The starting design is a nanobody of 123 residues, modelled against a phosphopantetheine-binding protein from Corynebacterium. It sits on a largely helical face of the target, which it meets with all three CDR loops and part of its framework.

Target sequence: MTEENAVNNHTNEPQLTRESMKAGVGKIMNIPADQVEENESLVDQGLDSLRLVTLIEEWRTDGADIDFHAFLEADTLNEWYELLHI

Starting nanobody: QVQLQESGGGLVQAGGSLRLSCTASGRNFRVLLAGWFRQAPGKEREFVATVLFGTGTTDYADSVKGRFTISRDNAKNTVYLQMNSLKPEDTAVYYCAAWIQDLGNPSRADWYWGQGTQVTVSS

Predicted complex (target, then binder):
Amino acid sequence: MTEENAVNNHTNEPQLTRESMKAGVGKIMNIPADQVEENESLVDQGLDSLRLVTLIEEWRTDGADIDFHAFLEADTLNEWYELLHI
Amino acid sequence: QVQLQESGGGLVQAGGSLRLSCTASGRNFRVLLAGWFRQAPGKEREFVATVLFGTGTTDYADSVKGRFTISRDNAKNTVYLQMNSLKPEDTAVYYCAAWIQDLGNPSRADWYWGQGTQVTVSS
């Protein structure tokens, strides 16, 4: 569910950060962000394939330049940080 | 333009088996994830199973775990659903879906859907 506060309806959201990505993973898994392990397998933590794809699509839509093949081959948040150089 | 073509549906007795196939065709694409969804009359479409084409990681709806097996053949751009121990409640139109990358613009991927194939399980 998205709320719009701007007349032009375009996003000015900042680039992804470690904090925002960890929070996004927590949100889609319905757990607090501080319970998300950055160096453990996302799949083993309960992030199923449809939620994984949904999260990556949300970030791309928000303006992130994501290599989808590389992201789907990665297994952890830390690997995603490396792909994004953050 | 990418298209998905399903096959393998039909009529089967309870306890029986069916195998569904879905092949992606077109130019300059890569299948990233594919799976199956189903819709029975008067019900919402529900998730059945998915497989990540790169890693082979699978996910299943609880209602089909242990009875259905999803697999893929990367070289043929094909996903399969082996359905065993079928029950009348498995009766539905089964839709193939795939999240497919455009190799001409690799930061772009979109969902593609097949036309659906009817599975009918009689008691």
């Amino acid at each position: 569910m998205t709320e719009e506060n701007a007349v032009n309806n375009h996003t000015n959201e900042p680039q992804l950060t470690r904090e925002s990505m960890k929070a996004g993973v927590g949100k889609i898994m319905n757990i607090p962000a501080d319970q998300v392990e950055e160096n453990e397998s996302l799949v083993d933590q309960g992030l199923d394939s449809l939620r994984l794809v949904t999260l990556i699509e949300e970030w791309r839509t928000d303006g992130a330049d994501i290599d989808f093949h590389a992201f789907l081959e990665a297994d952890t948040l830390n690997e995603w940080y490396e792909l994004l150089h953050i | 333009q990418v298209q998905l073509q399903e096959s393998g549906g039909g009529l089967v007795q309870a306890g029986g088996s069916l195998r569904l196939s879905c092949t992606a065709s077109g130019r300059n694409f890569r299948v990233l994830l594919a799976g199956w969804f189903r819709q029975a009359p008067g019900k919402e479409r529900e998730f059945v199973a998915t497989v990540l084409f790169g890693t082979g990681t699978t996910d299943y709806a609880d209602s089909v775990k242990g009875r259905f097996t999803i697999s893929r053949d990367n070289a043929k751009n094909t996903v399969y659903l082996q359905m065993n121990s079928l029950k009348p409640e498995d009766t539905a139109v089964y839709y193939c879906a795939a999240w497919i990358q455009d190799l001409g613009n690799p930061s772009r991927a979109d969902w593609y859907w097949g036309q659906g194939t009817q599975v009918t399980v009689s008691s």

Residues are numbered sequentially along each chain. In CDR1, Arg30 rests on target His69, Leu32 on target Phe68, His69 and Leu72, and Leu33 on target Ser49. Framework Phe47 and CDR2 Thr50 cover target Leu50, while Asp59 hydrogen-bonds to target Ser49. From CDR3, Trp99, Ala109 and Trp111 lie over a hydrophobic patch around target Val53 and Phe68, with the tryptophans also bonding to target Glu57.

All structures and changes in binding described here are computational predictions, untested by experiment. Each variant is made from, and compared with, the best design so far, called the baseline.

The first variant changes Trp99 to Tyr in CDR3, where the tryptophan contacts target Val53, Ile56, Glu57, Phe68 and Leu72. Predicted binding is much stronger, and this becomes the baseline. Tyrosine keeps Val53, Phe68 and the hydrogen bond to Glu57 but gives up Ile56 and Leu72, and binder Leu52 now meets target Leu72. The smaller ring may let the surrounding loops settle closer while still offering a polar tip to the carboxylate.

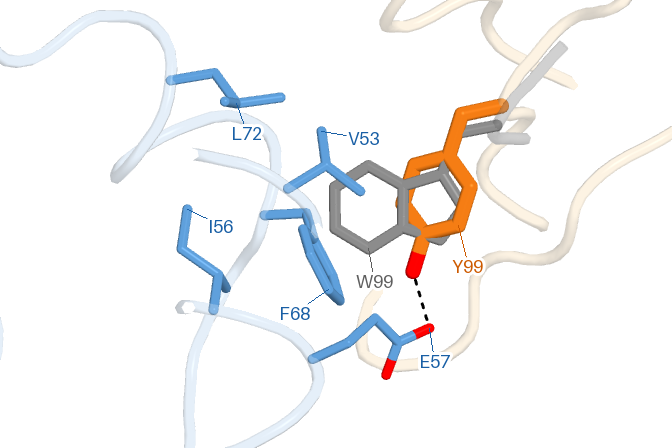
Trp99 to Tyr among target Val53, Ile56, Glu57, Phe68 and Leu72, with the old side chain in gray, the new one in orange and target residues in blue. In every panel, a dashed line is a polar contact in that particular model; the text counts only contacts that most of the models share.

In CDR2, Leu52 to Met is paired with Gly54 to Arg. The leucine lies against target Ser49 and Leu72, and the glycine grazes target Glu73. This variant scores far below the baseline, and no reliable binding pose emerges. Methionine may fit less snugly, or arginine may crowd the loop, but their effects cannot be separated.

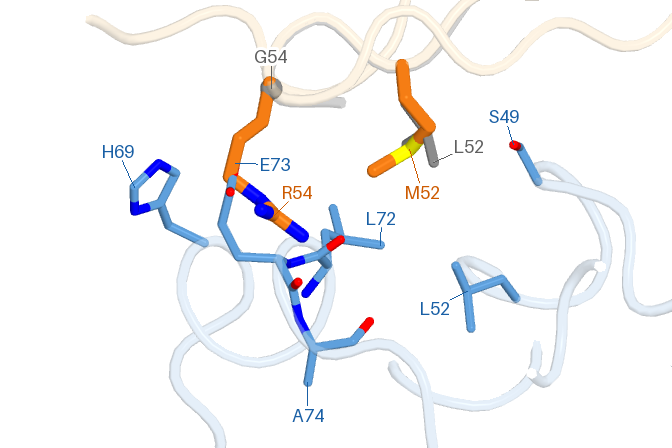
Leu52 to Met and Gly54 to Arg, overlaid on the earlier pose near target Ser49, Leu72 and Glu73.

Thr50 to Ser removes a methyl group from a CDR2 residue that rests on target Leu50. The modelled interface deteriorates. Serine leaves that leucine and only brushes target Ser49, suggesting that the methyl provides useful hydrophobic cover.

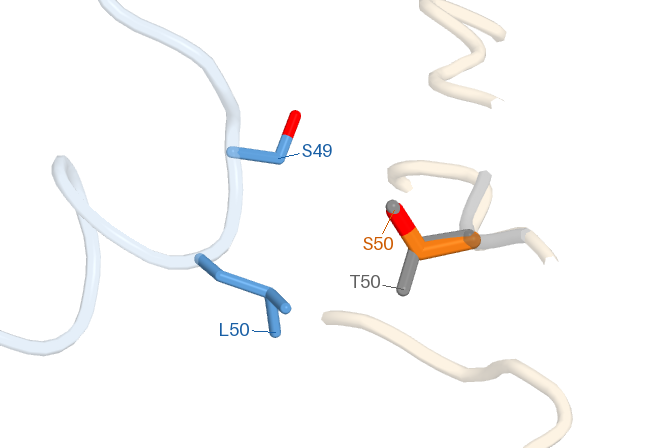
Thr50 to Ser beside target Ser49 and Leu50.

Ser107, in CDR3, hydrogen-bonds through its backbone to target Arg60. Changing Ser107 to Gln leaves predicted binding essentially unchanged, and serine stays. Glutamine preserves the backbone bond and adds one to target Asp65, whose benefit may be offset by the cost of ordering a long, flexible side chain.

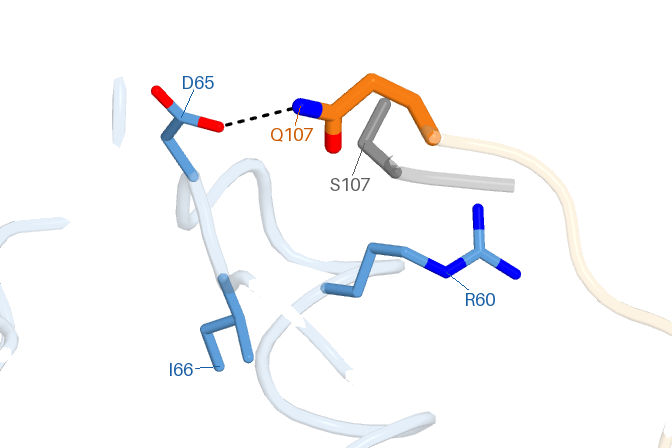
Ser107 to Gln near target Arg60, Asp65 and Ile66.

Another variant combines Ser107 to Asn, at that same contact with Arg60, and Leu103 to Pro, at a CDR3 position with no persistent target contact. It comes out ahead in the prediction, and both mutations enter the baseline. Asn107 lies against target Arg60 and hydrogen-bonds to the backbone of target Ile66. Binder Pro106 now rests on target Asp67 and forms a main-chain hydrogen bond with target Phe68. The short amide may anchor the loop and Pro103, still out of contact, may stiffen it, though neither can be credited alone.

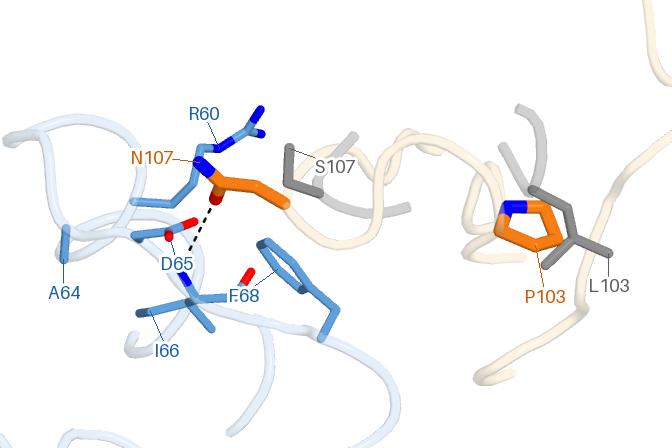
Ser107 to Asn and Leu103 to Pro, with target Arg60, Asp65, Ile66 and Phe68.

Arg30 to Ser and Asp59 to Ser are made together. The arginine rests on target His69, while the aspartate lies against target Asp48 and bonds to the side chain and backbone of target Ser49. The pair is expected to reduce affinity sharply. Ser30 has no lasting contact, and although Ser59 bonds to Asp48 and Ser49, binder Thr50 shifts from target Leu50 to Ser49 and binder Gln101 loses its bond to target Asp67. The new polar contacts apparently cannot make up for the lost ones.

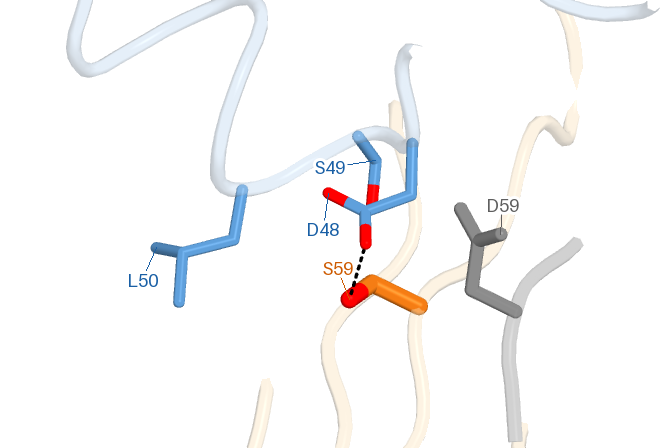
Asp59 to Ser beside target Asp48, Ser49 and Leu50.

Tyr99 to Pro replaces the ring that covers target Val53 and Phe68 and bonds to Glu57. Predicted binding is far weaker, and the nanobody finds no dependable placement. Proline offers neither the reach nor the hydroxyl, and may also distort the base of CDR3.

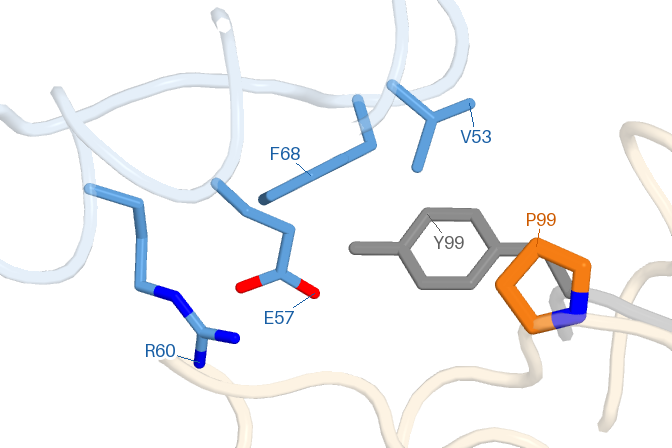
Tyr99 to Pro, overlaid on the earlier pose with target Val53, Glu57 and Phe68.

Gly54 to Lys puts a positive charge where the CDR2 glycine skims target Glu73. The variant falls far behind in the prediction and has no well-defined pose. As with the arginine variant, a nearby acid does not ensure a useful salt bridge. This turn may need glycine's small size or backbone freedom.

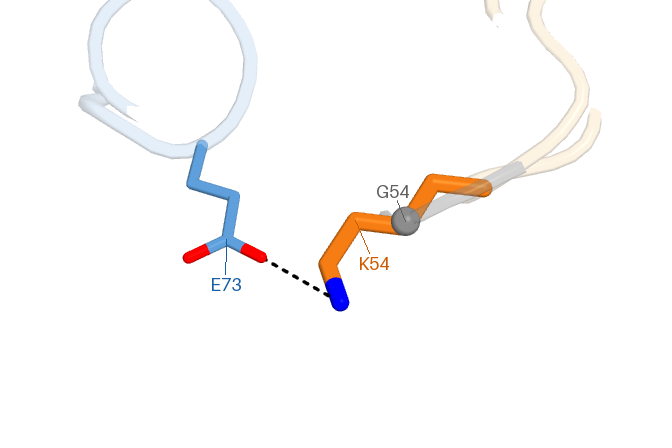
Gly54 to Lys near target Glu73.

Arg108 to Asp reverses the charge of a CDR3 residue in only faint contact with target Arg60 and Phe68. The modelled interface improves, and the mutation is carried forward. Asp108 itself only grazes Arg60, but binder Ala109 gains a backbone hydrogen bond to that arginine and Asn107 gains a main-chain bond with target Ile66. Relieving repulsion from Arg60 plausibly lets the loop draw in, even though this brings binder Asp110 near the like-charged target Glu57.

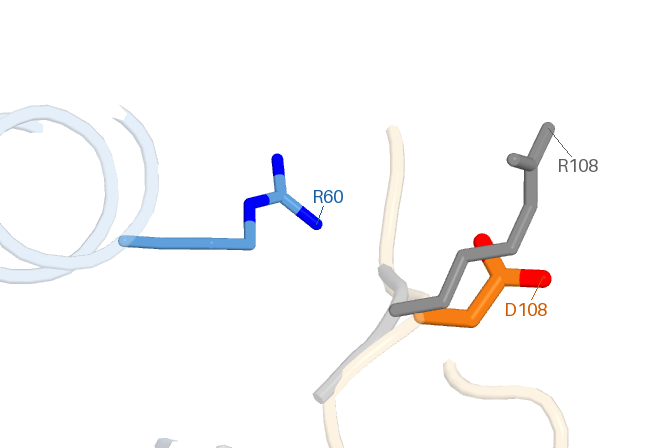
Arg108 to Asp beside target Arg60.

Asp59 to Glu lengthens the side chain that meets target Asp48 and bonds to Ser49. It scores well below the baseline. Glutamate keeps the bonds to Ser49, but its charge sits close to Asp48, and binder Asn107 and Ala109 lose their backbone bonds to target Arg60. The extra methylene probably introduces repulsion and nudges the whole nanobody out of position.

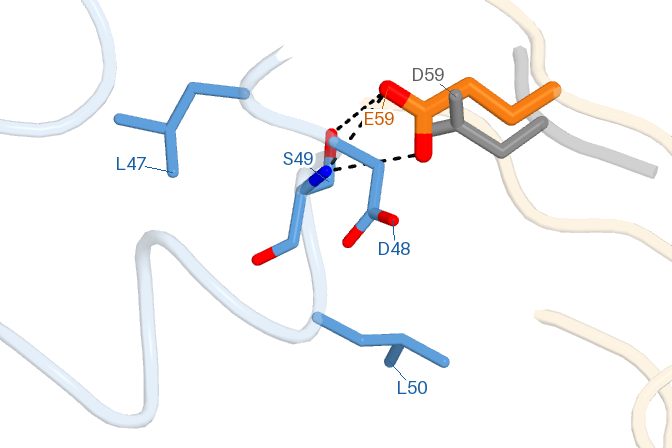
Asp59 to Glu with target Asp48, Ser49 and Leu50.

Arg30 to Gly is combined with Pro106 to Leu. The arginine contacts target His69, and the proline meets target Asp67 and the backbone of Phe68. A large loss of affinity is predicted. Gly30 makes no stable contact, Leu106 merely brushes target Arg60, and the hydrogen bonds from binder Tyr99 to target Glu57 and from binder Gln101 to target Asp67 disappear. Either mutation could be responsible, since each may loosen its loop.

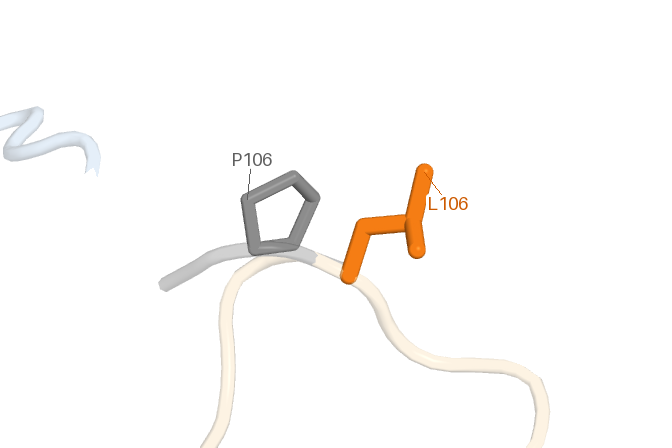
Pro106 to Leu, with the earlier binder overlaid on the new pose and no target residue near enough to draw.

Asn107 to Asp swaps amide for carboxylate at a residue that bonds to target Arg60 and the backbone of Ile66. The modelled interface deteriorates markedly. The backbone bond to Arg60 survives, but the bonds to Ile66 are lost and the new charge lies near target Asp65. Unlike asparagine, aspartate cannot donate a side-chain hydrogen bond to a backbone carbonyl, which, together with the repulsion, probably explains the loss.

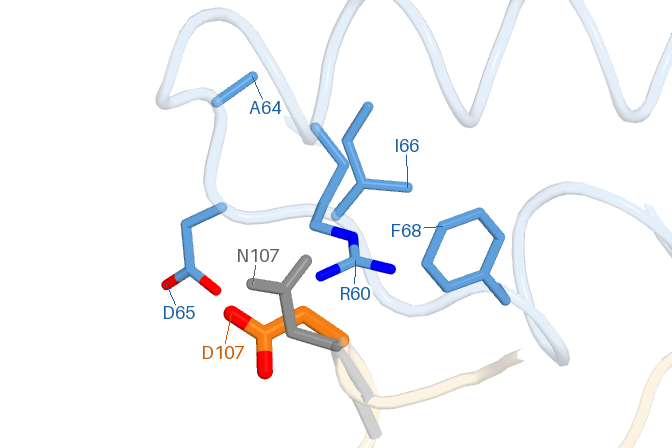
Asn107 to Asp among target Arg60, Asp65 and Ile66.

Gln101 to Arg and Asn107 to Tyr enlarge CDR3 residues that bond, respectively, to target Asp67 and to target Arg60 and Ile66. Predicted binding is much weaker, with no trustworthy pose. The closely fitted loop may have no room for the added bulk, although the variant does not show which mutation matters more.

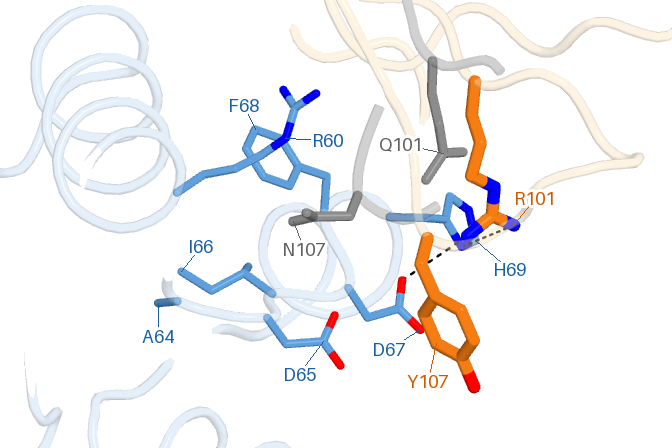
Gln101 to Arg and Asn107 to Tyr near target Arg60, Ile66 and Asp67.

Leu33 to Ser, at the CDR1 contact with target Ser49, is paired with Asn107 to Asp, at the contact with target Arg60 and Ile66. This variant scores far below the baseline and cannot be placed with confidence. Asp107 alone was already unfavorable but retained a pose, so losing the leucine's bulk may add to the disruption.

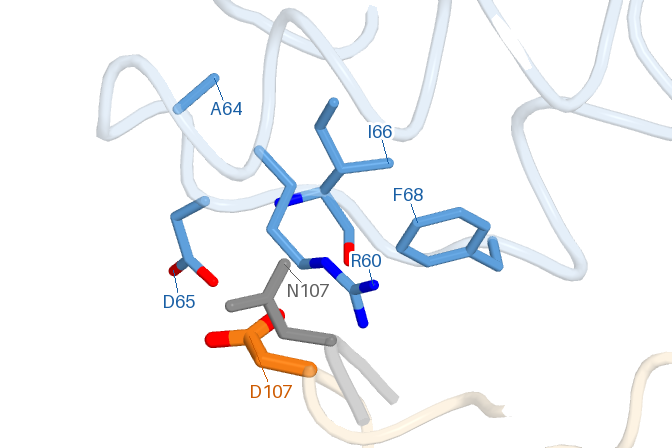
Asn107 to Asp, overlaid on the earlier pose with target Arg60, Asp65 and Ile66.

Asp108 to Pro alters a residue that only skims target Arg60. It is expected to reduce affinity substantially. Proline makes the same faint contact, but binder Gln101 and Pro106 let go of target Asp67, and Pro106 loses its main-chain bond with target Phe68. Position 108 seems to act through charge and loop shape, and proline changes both.

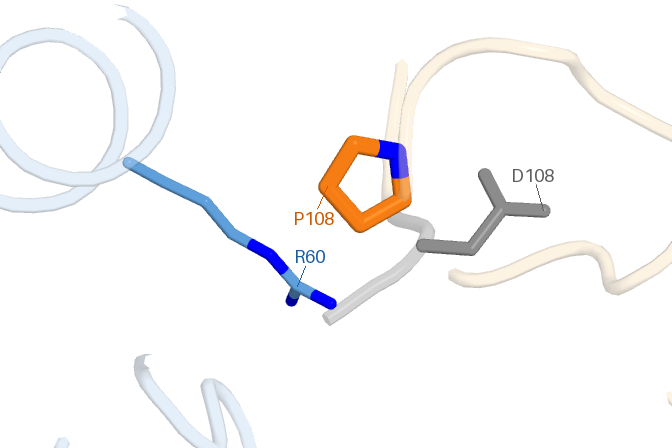
Asp108 to Pro beside target Arg60.

Arg30 to Asn shortens the CDR1 side chain lying on target His69, this time with no accompanying mutation. The variant comes out far behind in the prediction. Asparagine has no sustained contact, and CDR3 loses main-chain bonds from Asn107 to target Ile66 and from Ala109 to target Arg60. Arginine's long reach may steady the whole pose, consistent with the serine and glycine variants.

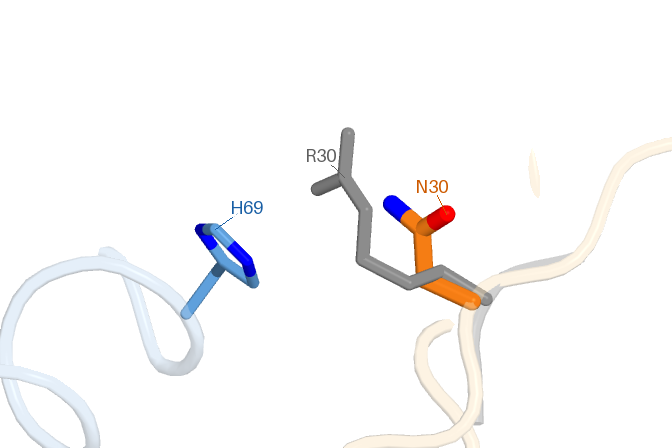
Arg30 to Asn near target His69.

Leu52 to Ile accompanies Tyr99 to Met. The binder leucine contacts target Ser49 and Leu72, and the tyrosine meets target Val53, Glu57 and Phe68. Predicted binding weakens greatly, and no convincing pose remains. Methionine lacks the ring and hydroxyl, while isoleucine branches closer to the backbone, so either could spoil the fit despite being hydrophobic.

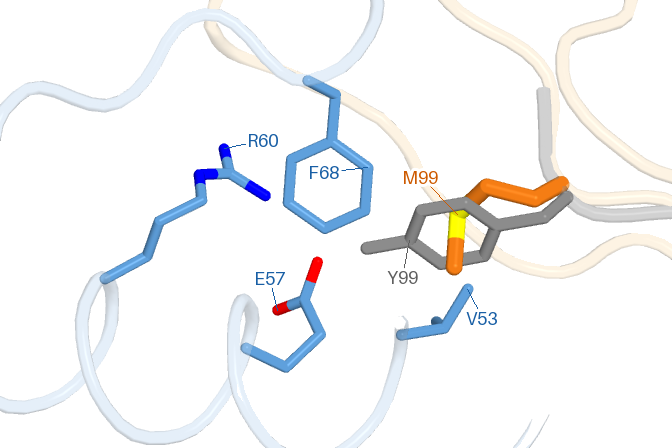
Tyr99 to Met with target Val53, Glu57 and Phe68.

Leu33 to His and Tyr99 to His place imidazole rings at the contact with target Ser49 and at the site formed by target Val53, Glu57 and Phe68. The variant scores far below the baseline, and its pose is uncertain. Histidine may be too short to replace tyrosine or too polar to replace leucine, and the two possibilities are not resolved.

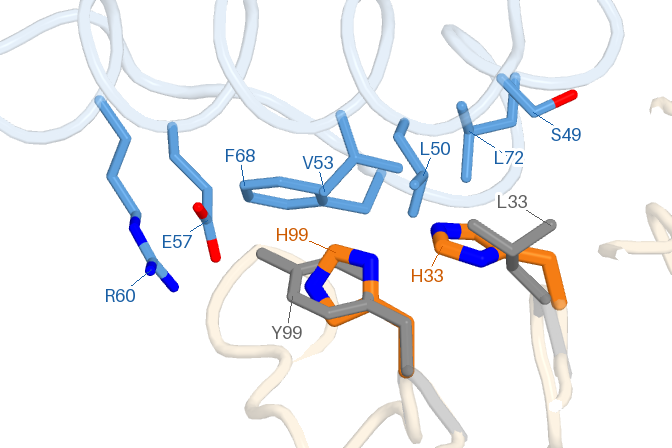
Leu33 to His and Tyr99 to His, overlaid on the earlier pose with target Ser49, Val53, Glu57 and Phe68.

Thr57 to Ile makes a CDR2 residue that touches target Val43 more hydrophobic. The prediction is about level with the baseline, so threonine is retained. Isoleucine makes the same contact, suggesting that this spot accepts either branched side chain.

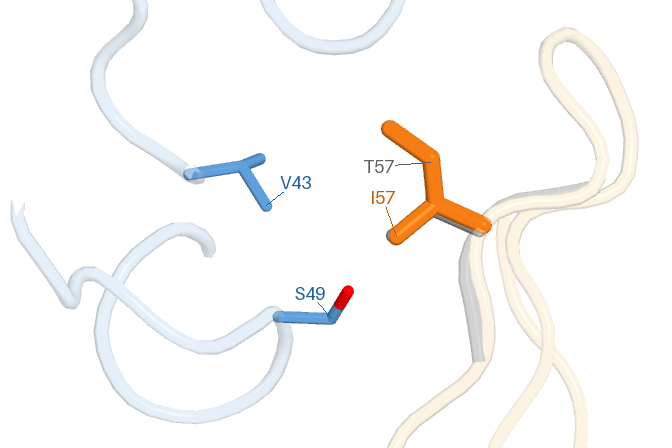
Thr57 to Ile near target Val43 and Ser49.

The best design overall carries Trp99 to Tyr, Leu103 to Pro, Ser107 to Asn and Arg108 to Asp, all in CDR3. Its interface is modelled with confidence, and its predicted binding is much stronger than that of the starting nanobody.

Final design: QVQLQESGGGLVQAGGSLRLSCTASGRNFRVLLAGWFRQAPGKEREFVATVLFGTGTTDYADSVKGRFTISRDNAKNTVYLQMNSLKPEDTAVYYCAAYIQDPGNPNDADWYWGQGTQVTVSS

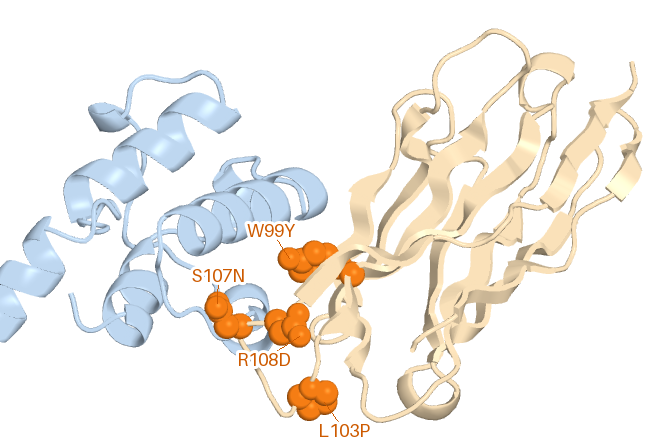
The final complex, with the target in pale blue, the binder in pale orange and side chains that differ from the start as orange spheres.

Against this target, the predictions favor a hydrophobic center held by closely matched polar contacts. Binder position 99 does best with tyrosine, which covers target Val53 and Phe68 while bonding to Glu57. Around it, binder Leu32, Leu33 and Leu52 meet the surface from target Ser49 to Leu72, and binder Phe37, Phe47, Thr50 and Trp111 surround target Leu50. At the edges, the models prefer the long Arg30 against target His69 and the short Asp59 against target Ser49. CDR3 follows the target from Arg60 to Phe68, using Gln101, Pro106, a small neutral amide at 107 and an acid at 108, in a loop that also carries Pro103.

The predictions argue against trimming binder Arg30 or Thr50, lengthening Asp59, replacing Gly54 with a long basic residue, or putting proline at 99 or 108. Charge needs exact placement: aspartate is favored at binder position 108, beside target Arg60, but disfavored at 107, where it approaches target Asp65 and gives up the bonds to Ile66.